# Designing a nanobody against RIN2

The target was human Ras and Rab interactor 2 (RIN2).

Target sequence: FQNYLRVAFQEVNSGCTGKTLLVRPYITTEDVCQICAEKFKVGDPEEYSLFLFVDETWQQLAEDTYPQKIKAELHSRPQPHIFHFVYKRIKN

Starting nanobody, numbered sequentially along the chain: QLQLQESGPGLVKPSETLSLTCTVSGGSISSRSYYWGWIRQPPGKGLEWIGHIYHSGSTFYNPSLQNRVTISVDTSKNQFSLKLSSVTAADTAVYYCARHKGYIYGRTPEFDYRGQGTLVTVSS

Every structure and binding outcome here was computed rather than measured.

## Round 1: Arg32Lys + Tyr35Ile + Tyr54Thr

The Arg32Lys + Tyr35Ile + Tyr54Thr variant was predicted to bind far less tightly than the starting nanobody, our first template. In CDR1, Arg32 had formed a salt bridge with target Glu63, and Tyr35 had hydrogen-bonded to the backbone of target Gln60 and Ala62. Tyr54 in CDR2 had rested against those same two residues.

The variant could not be placed reliably, so its contacts were unknown. Lysine kept the charge, which made the loss of two long aromatic side chains the likelier cause, though none was tested alone. The template stayed.

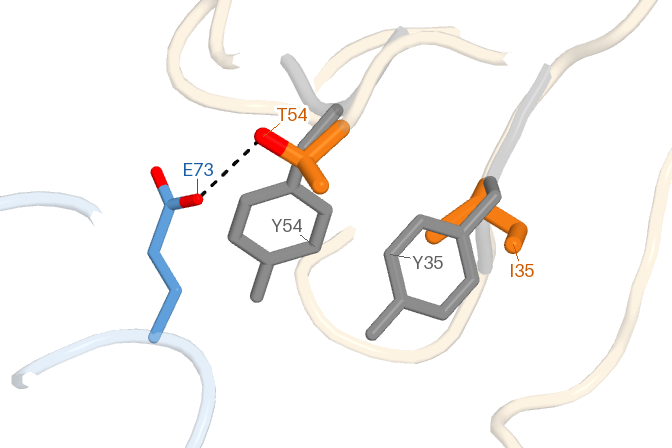
Tyr35Ile + Tyr54Thr with target Glu73, the old binder laid onto the new pose, with old side chains gray, new ones orange and target residues blue. Throughout, dashed lines are the polar contacts of just the one model drawn; only those that persist from model to model count as bonds in the text.

## Round 2: Phe60Tyr + Gln66Lys + Asn67Asp + Ile104Phe

For Phe60Tyr + Gln66Lys + Asn67Asp + Ile104Phe, the computation gave tighter binding. Binder Phe60 had leaned on target Thr57 and Gln59, and tyrosine kept only Gln59. Framework residues Lys66 and Asp67 made no lasting contact. In CDR3, Ile104 had sat against target Glu73, whereas phenylalanine merely grazed Glu73 and Ile70. These contacts did not explain the gain, but all four substitutions entered the template.

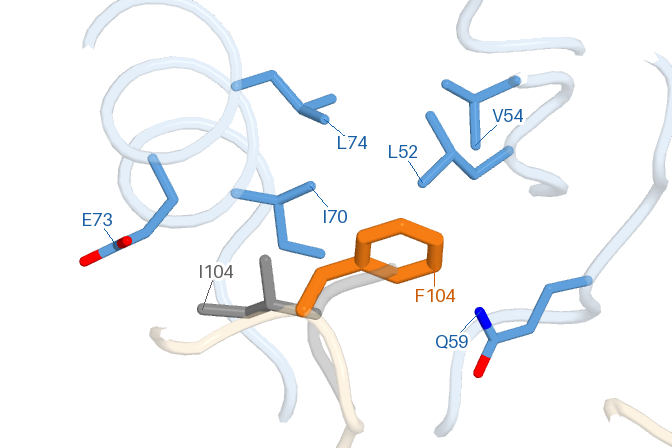
Ile104Phe with target Leu52, Val54, Gln59, Ile70, Glu73 and Leu74.

## Round 3: Gly57Asp + Asp67Asn + Phe104Ile

Binding after Gly57Asp + Asp67Asn + Phe104Ile was predicted to fall. In CDR2, Asp57 brushed target Lys91, where glycine had made no regular contact. Binder position 67 stayed clear, and position 104 traded its light touch on target Ile70 and Glu73 for one on Gln59.

Binder Ser56 and Ser58 both lost hydrogen bonds to target Gln60. Replacing the flexible glycine between them may have strained the loop, although the two reversions could also have contributed. The template was kept.

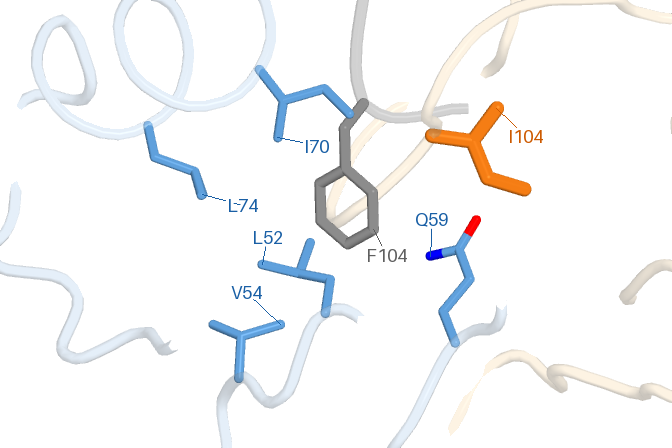
Phe104Ile with target Leu52, Val54, Gln59, Ile70 and Leu74.

## Round 4: Tyr60Ile + Tyr105Gln

The Tyr60Ile + Tyr105Gln variant was expected to bind about as tightly as the template. Binder Ile60 kept the contact with target Gln59 and added Thr57. In CDR3, Tyr105 had only skimmed target Glu73 in this template, while Gln105 made a backbone hydrogen bond to target Arg77.

The pose shifted too. Binder Arg32 exchanged its salt bridge with target Glu63 for bridges with Glu30 and Asp64, and binder Lys101 lost its own to Asp64. Gains and losses may have cancelled, and neither substitution was retained.

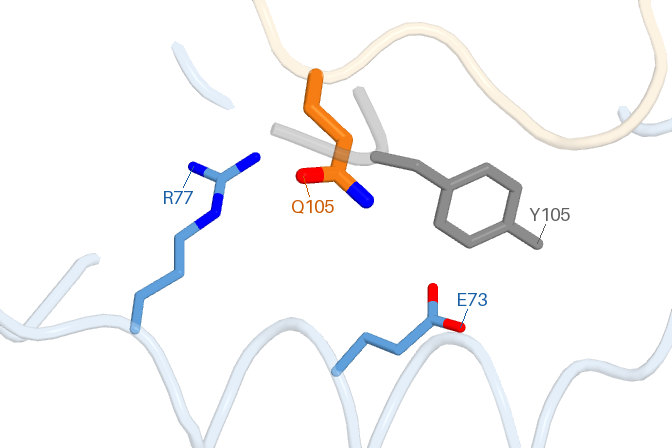
Tyr105Gln with target Glu73 and Arg77, the old binder laid onto the new pose.

## Round 5: Ser58Asn + Tyr103Phe + Phe104Val

Tighter binding was computed for Ser58Asn + Tyr103Phe + Phe104Val. In CDR3, Tyr103 had lacked a stable partner, but phenylalanine nestled against target Leu52, Gln59, Ile70 and Leu74. Burying a hydroxyl is costly, so removing it plausibly suited this largely hydrophobic patch.

Next door, Val104 replaced glancing contacts with a backbone hydrogen bond to target Gln59. In CDR2, Asn58 preserved serine's bond to the backbone of target Gln60 and also packed against that residue. The three shared the credit and joined the template.

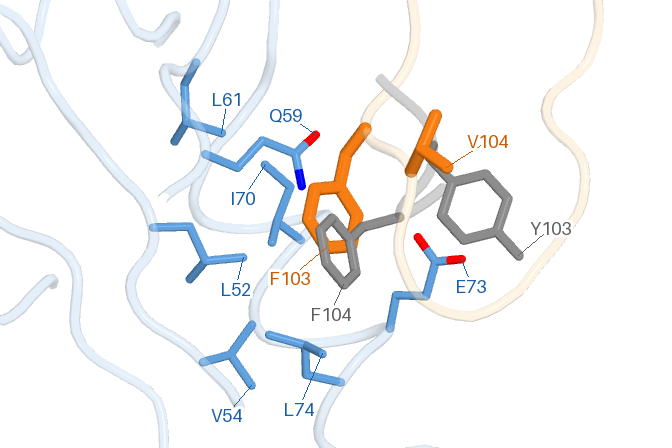
Tyr103Phe + Phe104Val with target Leu52, Val54, Gln59, Leu61, Ile70, Glu73 and Leu74.

## Round 6: Thr59Ile

Predicted binding after Thr59Ile was essentially unchanged. This CDR2 position only brushed target Trp58 with either side chain, so extra hydrophobicity probably had little to act on. Elsewhere contacts were reshuffled, with binder Tyr105 trading target His81 for Pro80. The template kept threonine.

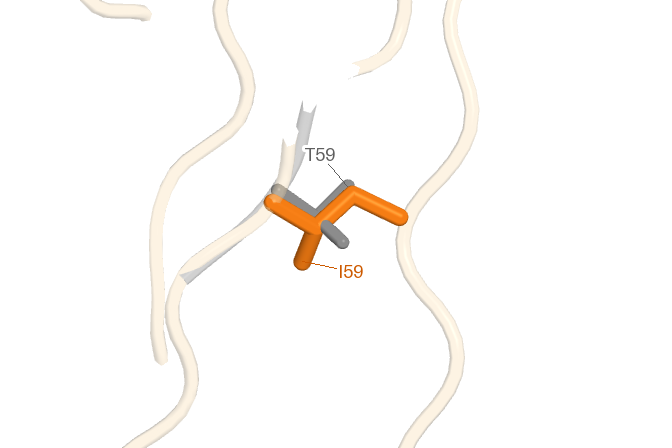
Thr59Ile, with no target residue near enough to draw.

## Round 7: His100Tyr

The His100Tyr variant was modelled as binding less tightly than the template. Neither side chain at this CDR3 position engaged the target consistently. Yet binder Arg107 lost a salt bridge to target Glu73, and binder Lys101 lost its packing against target Asp64.

New contacts, including a hydrogen bond from binder Thr108 to target Glu73, apparently did not compensate. The larger ring may have acted indirectly by reshaping the loop. Histidine stayed.

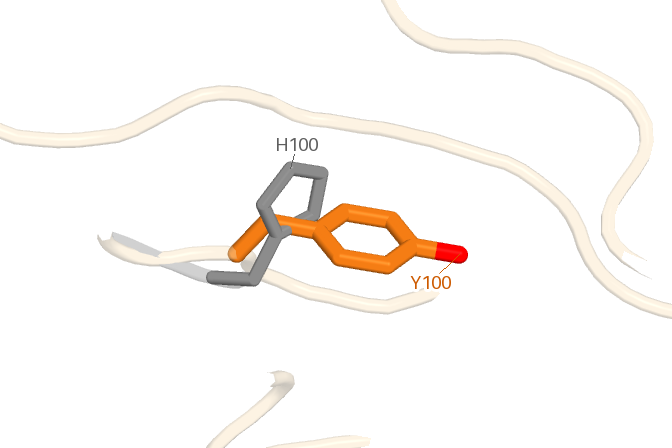
His100Tyr, with no target residue within drawing range.

## Round 8: Ser33Thr + His55Tyr

For Ser33Thr + His55Tyr, computed binding was slightly tighter. In CDR1, Thr33 touched target Ala62 and Asp64 as lightly as serine had, and CDR2 position 55 had no persistent contact before or after.

The small gain may have come through neighbours: binder Tyr54 acquired a hydrogen bond to the backbone of target Glu63, and binder Tyr60 reached target Thr57, although binder Lys101 lost some packing. Both substitutions went into the template.

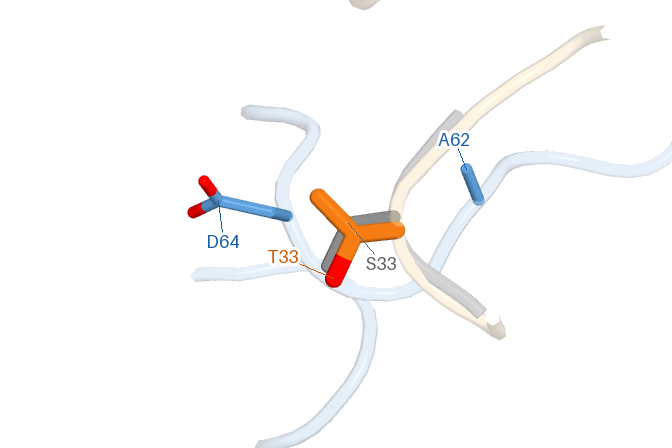
Ser33Thr with target Ala62 and Asp64.

## Round 9: Tyr55His

Binding after the reversion Tyr55His was predicted to stay about level. Histidine, like tyrosine, found no steady partner. Binder Tyr54 lost its new hydrogen bond, while CDR3 gained packing against target Asp64, Arg77 and Pro80. This suggested that Tyr55 mattered little and that Thr33 might have supplied the previous slight gain. The template still carried Tyr55.

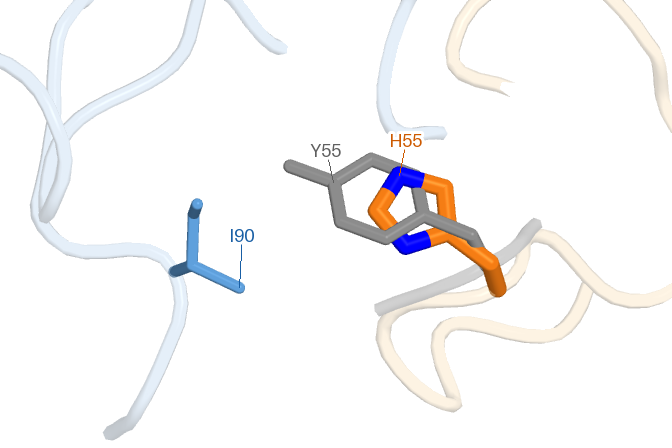
Tyr55His with target Ile90.

## Round 10: Tyr105Trp

The Tyr105Trp variant was predicted to bind about as tightly as the template. By now, binder Tyr105 lay against target Val54, Asp55, Leu74, Arg77 and His81. Tryptophan covered the same residues and kept the backbone hydrogen bond to Arg77, but gave up hydrogen bonds to Asp55 and His81. Those two bonds therefore seemed dispensable, or were offset by added packing from binder Asn58 and Phe103. Tyrosine remained.

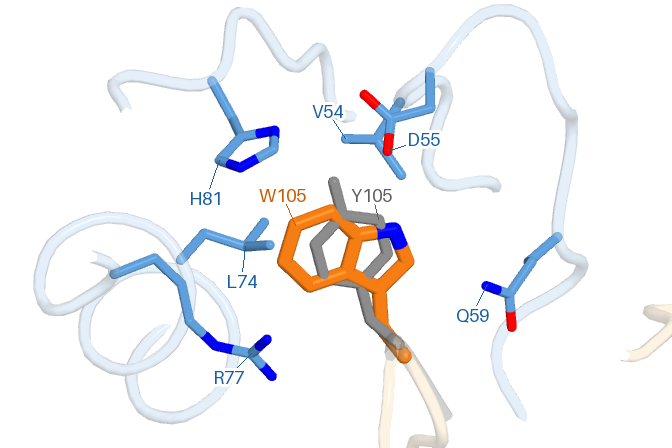
Tyr105Trp with target Val54, Asp55, Gln59, Leu74, Arg77 and His81.

## Round 11: Thr33Ser + Tyr55His + Lys66Arg

Weaker binding was computed for Thr33Ser + Tyr55His + Lys66Arg. Binder Ser33 turned a light contact with target Asp64 into a hydrogen bond, position 55 remained disengaged, and framework Arg66 lost lysine's faint touch on target Thr57.

The contacts that binder Tyr54 and Tyr60 had gained in round 8 disappeared. Since Tyr55His alone had been neutral, suspicion fell on the other two substitutions or on the combination. The template did not change.

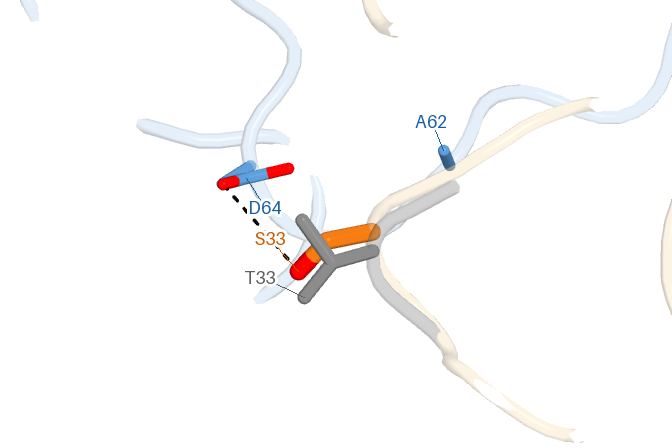
Thr33Ser with target Ala62 and Asp64.

## Round 12: Ser56Thr + Gly106Asn + Thr108Ile

Modelled binding improved after Ser56Thr + Gly106Asn + Thr108Ile. In CDR2, Thr56 kept serine's hydrogen bond to target Gln60 and added packing against Gln60 and Ile90, as its extra methyl group might allow.

In CDR3, Asn106 gave up glycine's slight contact with target Arg77, and position 108 had no stable contact either way. Nearby, binder Tyr105 gained packing against target Pro80. Either loop could have contributed, and all three substitutions were carried forward.

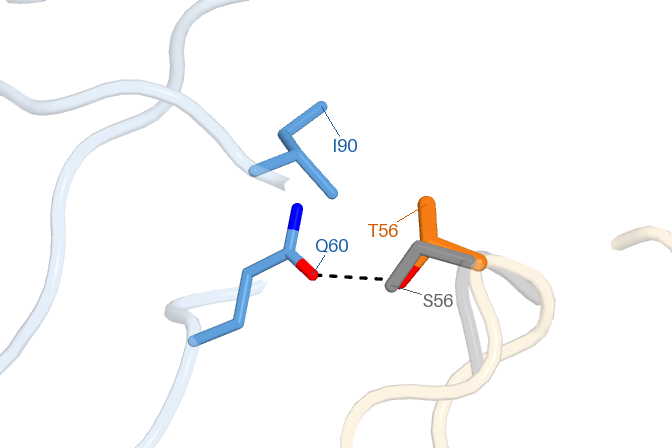
Ser56Thr with target Gln60 and Ile90.

## Round 13: Asn58Lys + Phe103Trp + Val104Tyr

The Asn58Lys + Phe103Trp + Val104Tyr variant was expected to bind far less tightly than the template. Binder Asn58 had rested on target Phe51 and hydrogen-bonded to Gln60. Binder Phe103 had fitted among target Leu52, Ile70, Glu73 and Leu74, with the neighbouring Val104 backbone bonded to target Gln59.

No trustworthy pose emerged afterwards. All three replacements were larger and one added a charge, so crowding of a close-fitting surface was a reasonable guess, without a single culprit. None was kept.

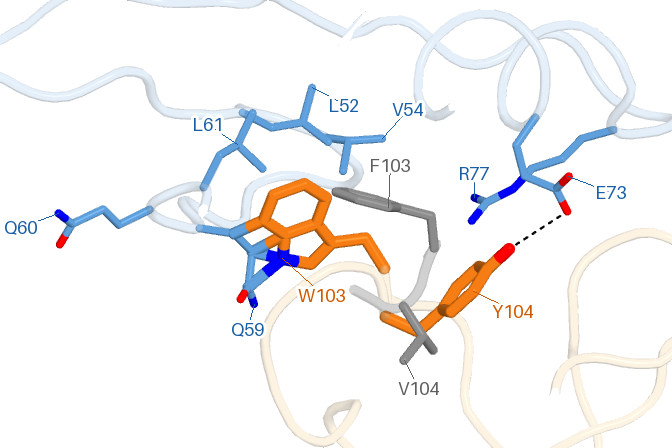
Phe103Trp + Val104Tyr with target Leu52, Val54, Gln59, Gln60, Leu61, Glu73 and Arg77, the old binder laid onto the new pose.

## Round 14: Asn106Gly

For Asn106Gly, the computation gave slightly weaker binding. Glycine again grazed target Arg77, where asparagine had made no lasting contact, and binder Tyr105 traded target Pro80 for His81. Asparagine thus seemed to help a little, perhaps by restraining the loop, and it stayed in the template.

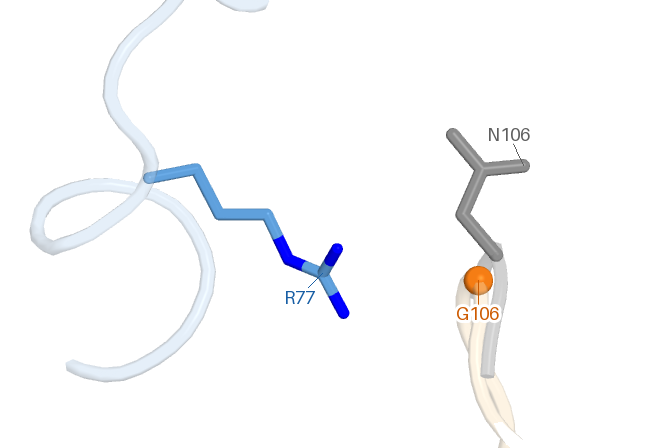
Asn106Gly with target Arg77.

## What the predictions favored

The best design was the template from round 12, with a confidently modelled interface and far better predicted binding than the start. It carried Ser33Thr + His55Tyr + Ser56Thr + Ser58Asn + Phe60Tyr + Gln66Lys + Asn67Asp + Tyr103Phe + Ile104Val + Gly106Asn + Thr108Ile.

Final sequence: QLQLQESGPGLVKPSETLSLTCTVSGGSISSRTYYWGWIRQPPGKGLEWIGHIYYTGNTYYNPSLKDRVTISVDTSKNQFSLKLSSVTAADTAVYYCARHKGFVYNRIPEFDYRGQGTLVTVSS

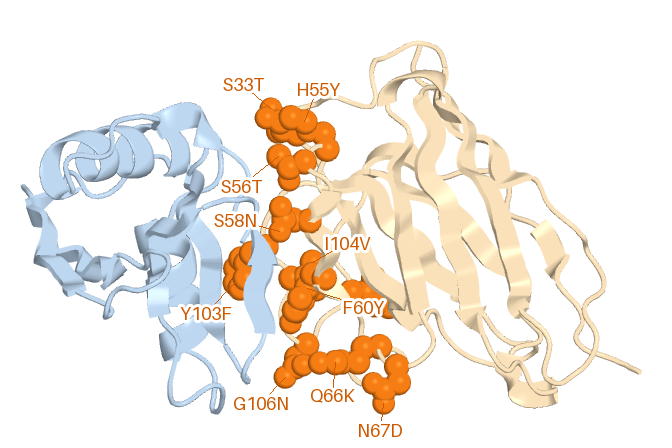
The final complex, with the target pale blue, the binder pale orange and side chains that differ from the start as orange spheres.

Along the target's strand and loop from Gln59 to Asp64, the predictions favored hydrogen bonding combined with close packing. The binder supplied this through tyrosines at 35 and 54 and compact polar residues, threonine at 56 and asparagine at 58. Its positive Arg32 and Lys101 paired with target Glu63 and Asp64.

At the hydrophobic patch of target Leu52, Ile70 and Leu74, they favored binder Phe103 beside a small Val104. Binder Tyr105 covered the surface around target Val54 and Asp55, though tryptophan served about equally, as did glutamine in an earlier paired substitution.

The predictions argued most strongly against combinations that shrank binder positions 35 and 54 or enlarged 58, 103 and 104. They also disfavored tyrosine at 100 and, mildly, glycine at 106, suggesting that residues which shape CDR3 mattered even when they hardly met the target.